Designing a minibinder against the resolvase RusA

The binder covers a surface of RusA made up of one face of a helix, the neighboring strands and a loop containing glycine and proline. The target is this prophage-encoded Holliday junction resolvase from Pseudobacteriovorax antillogorgiicola, and the binder has 73 residues. All structures and effects on binding described here come from modeling, and none has been tested by experiment.

Target sequence: MPDISFTVPVEPTPKNSTKWGRGRAYTPAKVRNAAQAIRDYIKENYRGAPLDGPLGLDVVYYRRRPASKRKSKVWADTKPDEDNYTKLFKDALEGILWTNDSRISDGRYRKMFTDGPGRIEFRLWQLQE

Starting binder sequence: MLSDEELERYLRIYFYVAWLQLDSGRASGAEALEELYAAFRYPEFLSPRGRAIFERWVEEFRRTGRPPFPVRR

Each trial makes one mutation in the incumbent, the best design so far, and is judged against it.

Q: What does S24→R, in the binder's first helix, do to the starting design?

A: It is computed to be favorable, and the variant becomes the incumbent. The short serine has no lasting contact with the target, whereas arginine reaches target D40 and forms a salt bridge. Binder Q21 also gains a hydrogen bond to the backbone of target N33, while binder A38 leaves target R64. The new charge pair on the target's acidic helix face is the likeliest source of the gain.

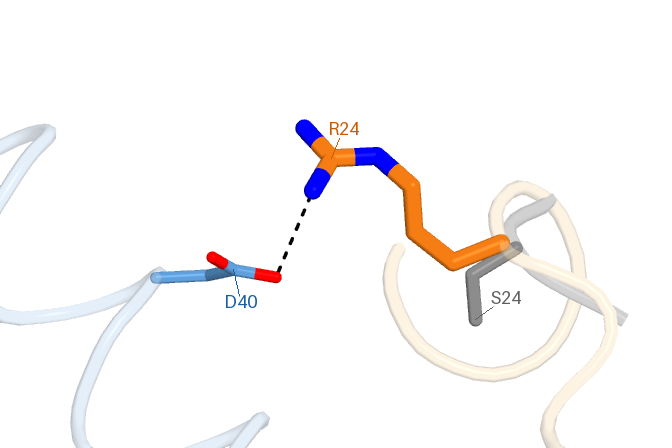
Binder S24→R near target D40, with the old side chain in gray, the new one in orange and target residues in blue. In every panel, a dashed line is a polar contact in that particular model; some don't hold up in repeat predictions, and the text doesn't count them.

Q: How does A39→E, in the binder's second helix, fare?

A: The mutation is computed to be strongly unfavorable and is dropped. Alanine rests against target P117, but with glutamate the model finds no reliable way to place the binder. A larger, charged side chain probably fits poorly against the nonpolar proline ring.

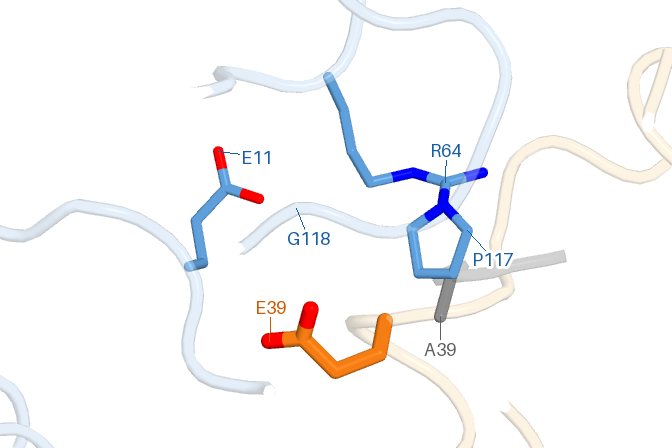
Binder A39→E with target E11, R64, P117 and G118.

Q: What follows from F45→V, in the loop after the binder's second helix?

A: This one is computed to be unfavorable, so phenylalanine stays. Its ring lies along target D115, G116 and P117, and the shorter valine no longer reaches P117. Binder R41 also ends up near the similarly charged target R64. Lost coverage of the proline and added repulsion may each contribute.

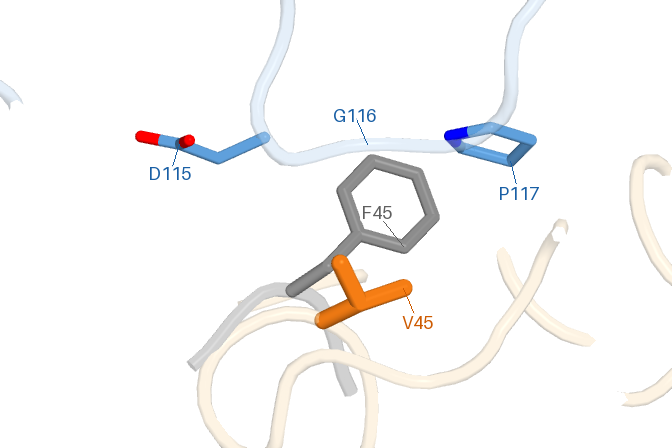
Binder F45→V with target D115, G116 and P117.

Q: What happens with A39→Y in the binder's second helix?

A: Tyrosine is computed to be highly unfavorable, and the incumbent stands. The contact between alanine and target P117 gives way to a complex with no dependable arrangement. Since a charged and an aromatic replacement fare alike, the shared problem is probably size: there seems to be little room here.

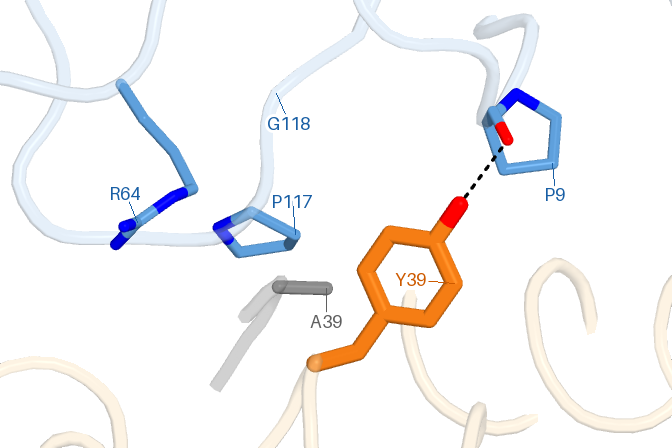
Binder A39→Y with target P9, R64, P117 and G118.

Q: How does the binder respond to F45→Y in its loop?

A: The change is computed to be unfavorable and is not kept. Tyrosine covers target D115, G116 and P117 just as phenylalanine does, so lost packing is not the explanation. The added hydroxyl gains no hydrogen bond, and binder R41 again approaches target R64, but neither is established as the cause.

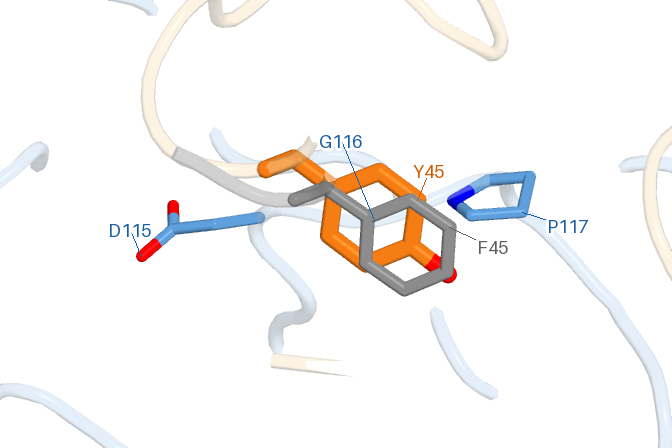
Binder F45→Y with target D115, G116 and P117.

Q: What is the effect of R72→W, near the binder's C terminus?

A: It is computed to be very unfavorable, and arginine remains. Arginine forms a salt bridge with target E44, despite lying near the positive target R47, while tryptophan makes no persistent contact. The hydrogen bond from binder Q21 to target N33 also disappears. The charge pair appears to be worth more than relief from the nearby repulsion.

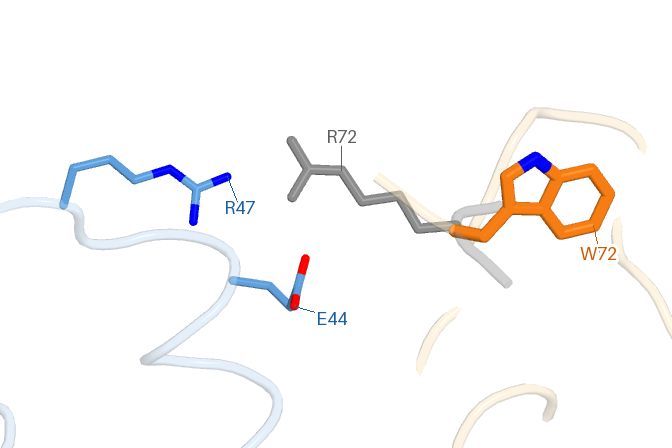
Binder R72→W with target E44 and R47.

Q: What does L20→I do in the binder's first helix?

A: This swap is computed to be favorable and joins R24 in the incumbent. Leucine and isoleucine each pack against target D40, and elsewhere binder A38 regains its contact with target R64. Isoleucine branches closer to the backbone and may seat the helix a little differently, though the contacts alone do not explain the gain.

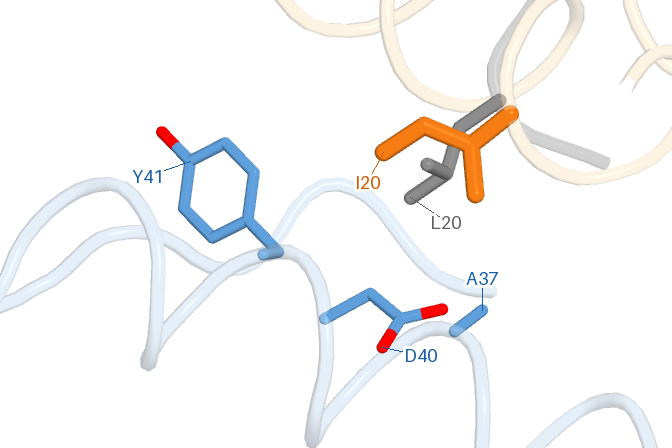
Binder L20→I with target A37, D40 and Y41.

Q: With I20 in place, how does F45→Y fare in the binder's loop?

A: Again it is computed to be unfavorable, and it is set aside. In this incumbent phenylalanine touches target G116 and P117, and tyrosine extends the contact to D115. Touching more of the target evidently need not help. The repeated result suggests that this site prefers a ring without a polar hydroxyl.

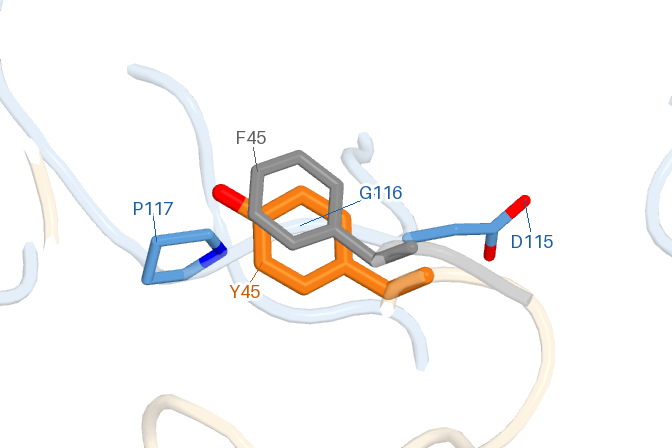
Binder F45→Y, in the design carrying I20, with target D115, G116 and P117.

Q: What comes of Y10→L, early in the binder's first helix?

A: The result is computed to be strongly unfavorable, so tyrosine is retained. Tyrosine packs against target P117 and R119 and hydrogen bonds to R119 and E121. Leucine keeps the packing but cannot make those bonds, and binder Q21 and R26 lose hold of target N33. New salt bridges, from binder R9 to target E121 and binder R24 to target E44, do not make up the difference.

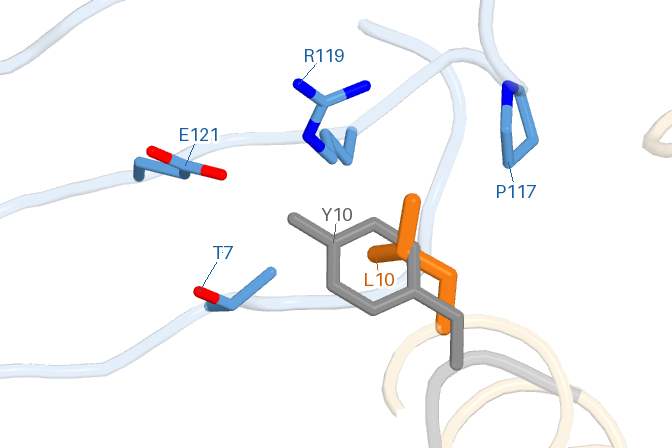
Binder Y10→L with target T7, P117, R119 and E121.

Q: And Y10→F, at the same binder position?

A: Phenylalanine is computed to be unfavorable and is also dropped. It stays against target P117 and R119 but lacks the hydroxyl that bonds to R119 and E121. Contacts shift along the helix: binder I20 and R24 meet target E44 and binder Q21 bonds to target D40, while binder I13 leaves target Y41 and the hydrogen bonds to target N33 vanish. The loss is smaller than with leucine, suggesting that the ring and the hydroxyl each contribute.

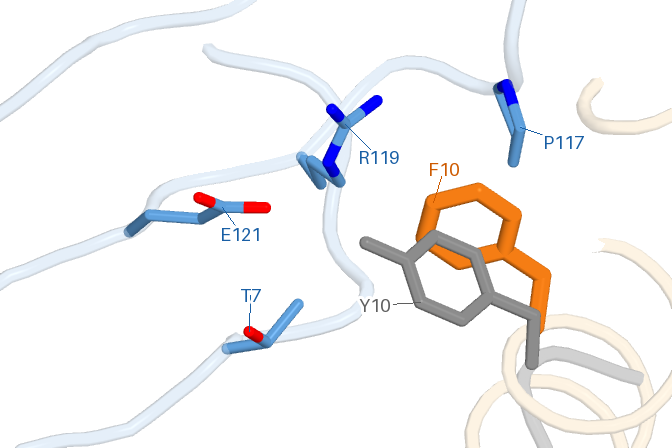
Binder Y10→F with target T7, P117, R119 and E121.

Q: How does V17→L, midway along the binder's first helix, turn out?

A: It is computed to be favorable, and L17 is carried forward with I20 and R24. Valine touches target P9 and Y41, and the longer leucine also reaches A37, probably filling this nonpolar patch more fully. The binder shifts on the target, bringing its L2 onto target G116 and its I20 onto target Y41 and E44. In exchange, binder I13 and Y16 leave target Y41, and binder Y10 loses its bond to target E121. The gain may belong to the whole rearrangement.

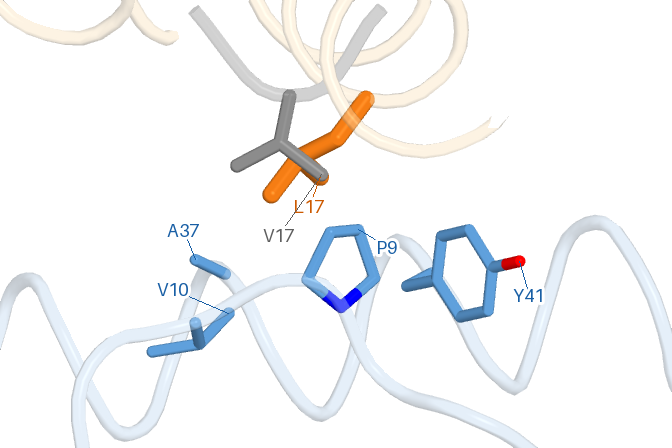
Binder V17→L with target P9, V10, A37 and Y41.

Q: What does I20→M do in the binder's first helix?

A: Methionine is computed to be markedly unfavorable, and I20 stays. Each side chain lies against target D40, Y41 and E44. Binder Y16 gains a hydrogen bond to target E44, while binder R24 stops packing against target D40. These small changes hardly explain so large a loss, although flexible methionine may fit less snugly than compact isoleucine.

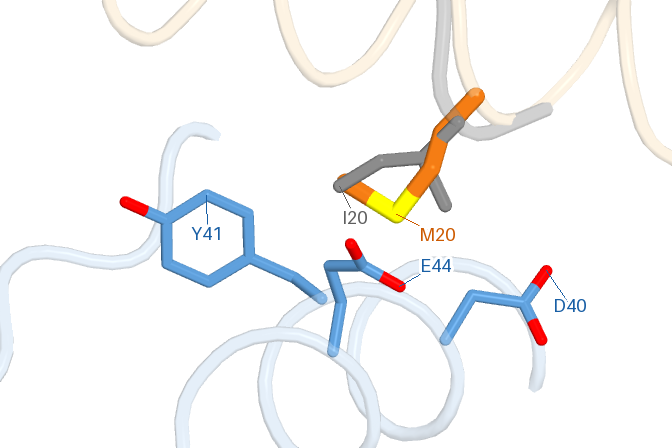
Binder I20→M with target D40, Y41 and E44.

Q: What is the outcome of F40→D in the binder's second helix?

A: It is computed to be severely unfavorable, leaving the incumbent unchanged. Phenylalanine sits against target P117, whereas the aspartate variant has no trustworthy placement on the target. Aromatic rings pack well on proline, and a small charged group probably cannot replace that surface.

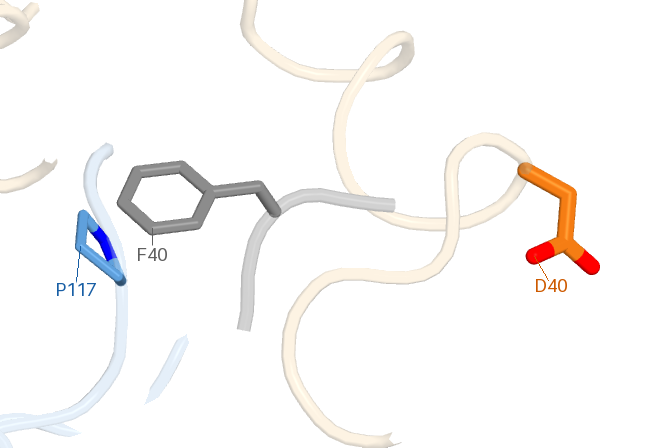
Binder F40→D with target P117.

Q: How does F45→L, in the binder's loop, compare with the incumbent?

A: The substitution is computed to be unfavorable and is discarded. Phenylalanine now spans target D115, G116 and P117, but leucine touches only G116, and binder L2 loses its own contact with that glycine. Taken with valine and tyrosine, this suggests that the target loop is best matched by a broad, flat, wholly nonpolar side chain.

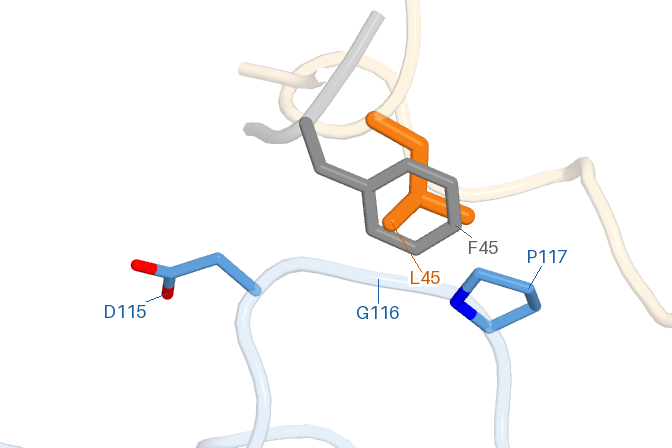
Binder F45→L with target D115, G116 and P117.

Q: What happens with I20→E in the binder's first helix?

A: Glutamate is computed to be highly unfavorable, so isoleucine is kept. Isoleucine packs against target D40, Y41 and E44, but the variant yields no convincing bound arrangement. A negative charge between those acidic residues would be expected to repel them. The uncharged methionine also does poorly, so shape probably matters here as well as charge.

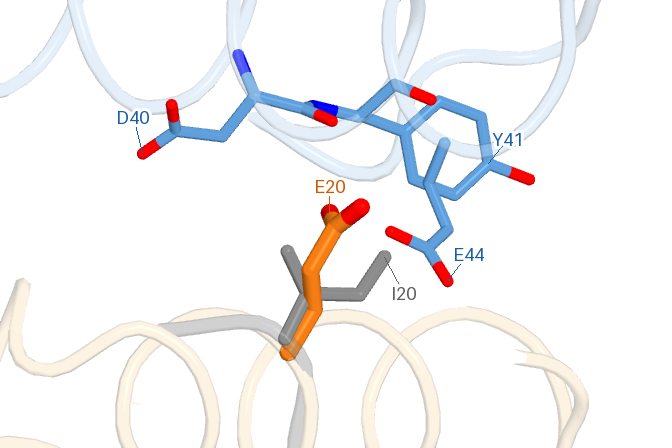
Binder I20→E with target D40, Y41 and E44.

Q: What does Y14→Q, in the binder's first helix, bring?

A: The effect is computed to be strongly unfavorable, and the incumbent holds. Tyrosine packs against target P9 and P117 and hydrogen bonds to the backbone of G118. With glutamine, the binder's position becomes uncertain. Glutamine can form hydrogen bonds, but it presumably cannot bridge the prolines as a rigid ring does.

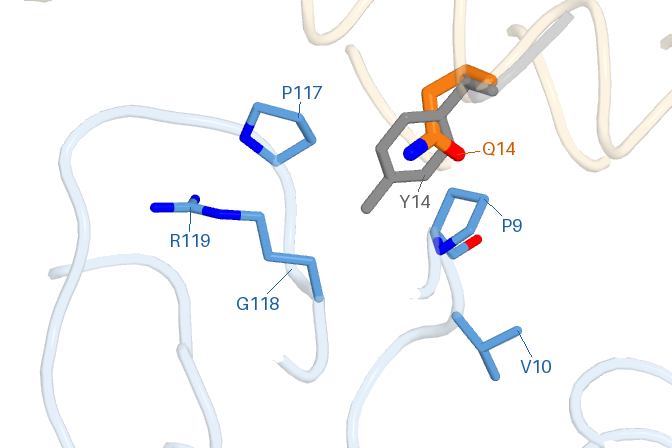
Binder Y14→Q with target P9, V10, P117, G118 and R119.

Q: How does L2→N, near the binder's N terminus, fare?

A: This mutation is computed to be very unfavorable and is not adopted. Leucine touches target G116, while asparagine has no consistent partner, and a new hydrogen bond from binder Q21 to target D40 does not compensate. The penalty is large for such a modest contact, so leucine may also support the binder's own fold, though the contacts do not show this.

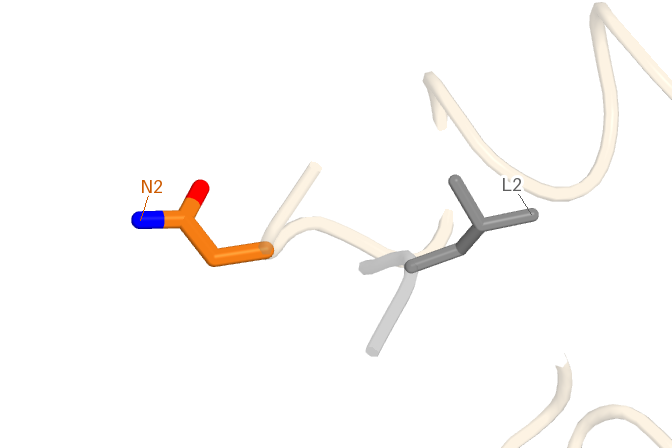
Close-up of binder L2→N.

Q: What results from E44→N in the loop after the binder's second helix?

A: It is computed to be unfavorable, and glutamate stays. Binder E44 only grazes target A67, and asparagine makes no stable contact, while binder R9 gains a hydrogen bond to target T7. The contacts give no clear reason. Losing a negative charge near a basic stretch of the target is one possibility, since binder E44 pairs with target K71 in the starting design.

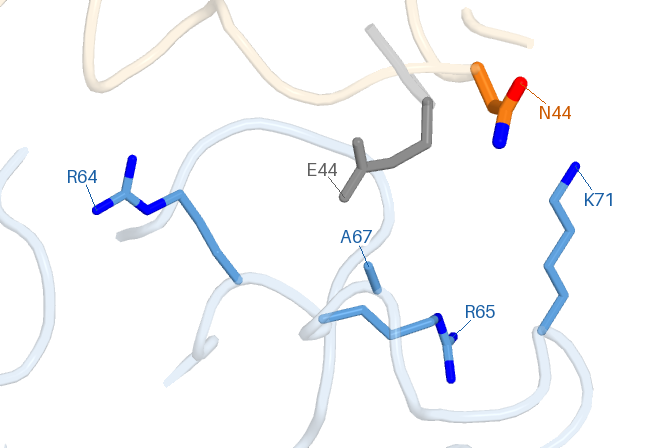
Binder E44→N with target R64, R65, A67 and K71.

The best design overall combines S24→R, L20→I and V17→L. It is computed to be far more favorable than the start, and its interface is predicted with confidence.

Final binder sequence: MLSDEELERYLRIYFYLAWIQLDRGRASGAEALEELYAAFRYPEFLSPRGRAIFERWVEEFRRTGRPPFPVRR

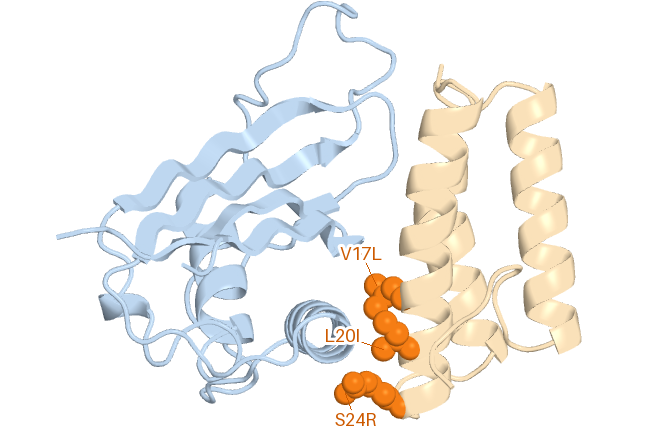
The whole final complex, with the target in pale blue, the binder in pale orange and side chains that differ from the start as orange spheres.

Around target P9 and P117, the predictions favor aromatic side chains on the binder. Y14 spans the prolines and bonds to the backbone of target G118, Y10 offers its ring and hydroxyl to target R119, and F40 and F45 cover P117. Binder position 39 does best as a small alanine, and position 2 as leucine beside target G116.

Along the target's helix, they favor nonpolar side chains of particular shapes: binder L17 against target P9, A37 and Y41, and binder I20 against target D40, Y41 and E44. Positive charge suits the surrounding acidic surface, where binder R24 pairs with target D40 and E44, binder R26 with D40, and binder R72 with E44.

The binder changes to avoid, by these predictions, are bulk at position 39, negative charge at 20 or 40, methionine at 20, polar replacements at 2 or 14, and giving up R72 or E44. Tyrosine is preferred to phenylalanine at position 10, where its hydroxyl has a partner, and the reverse holds at position 45, where it finds none.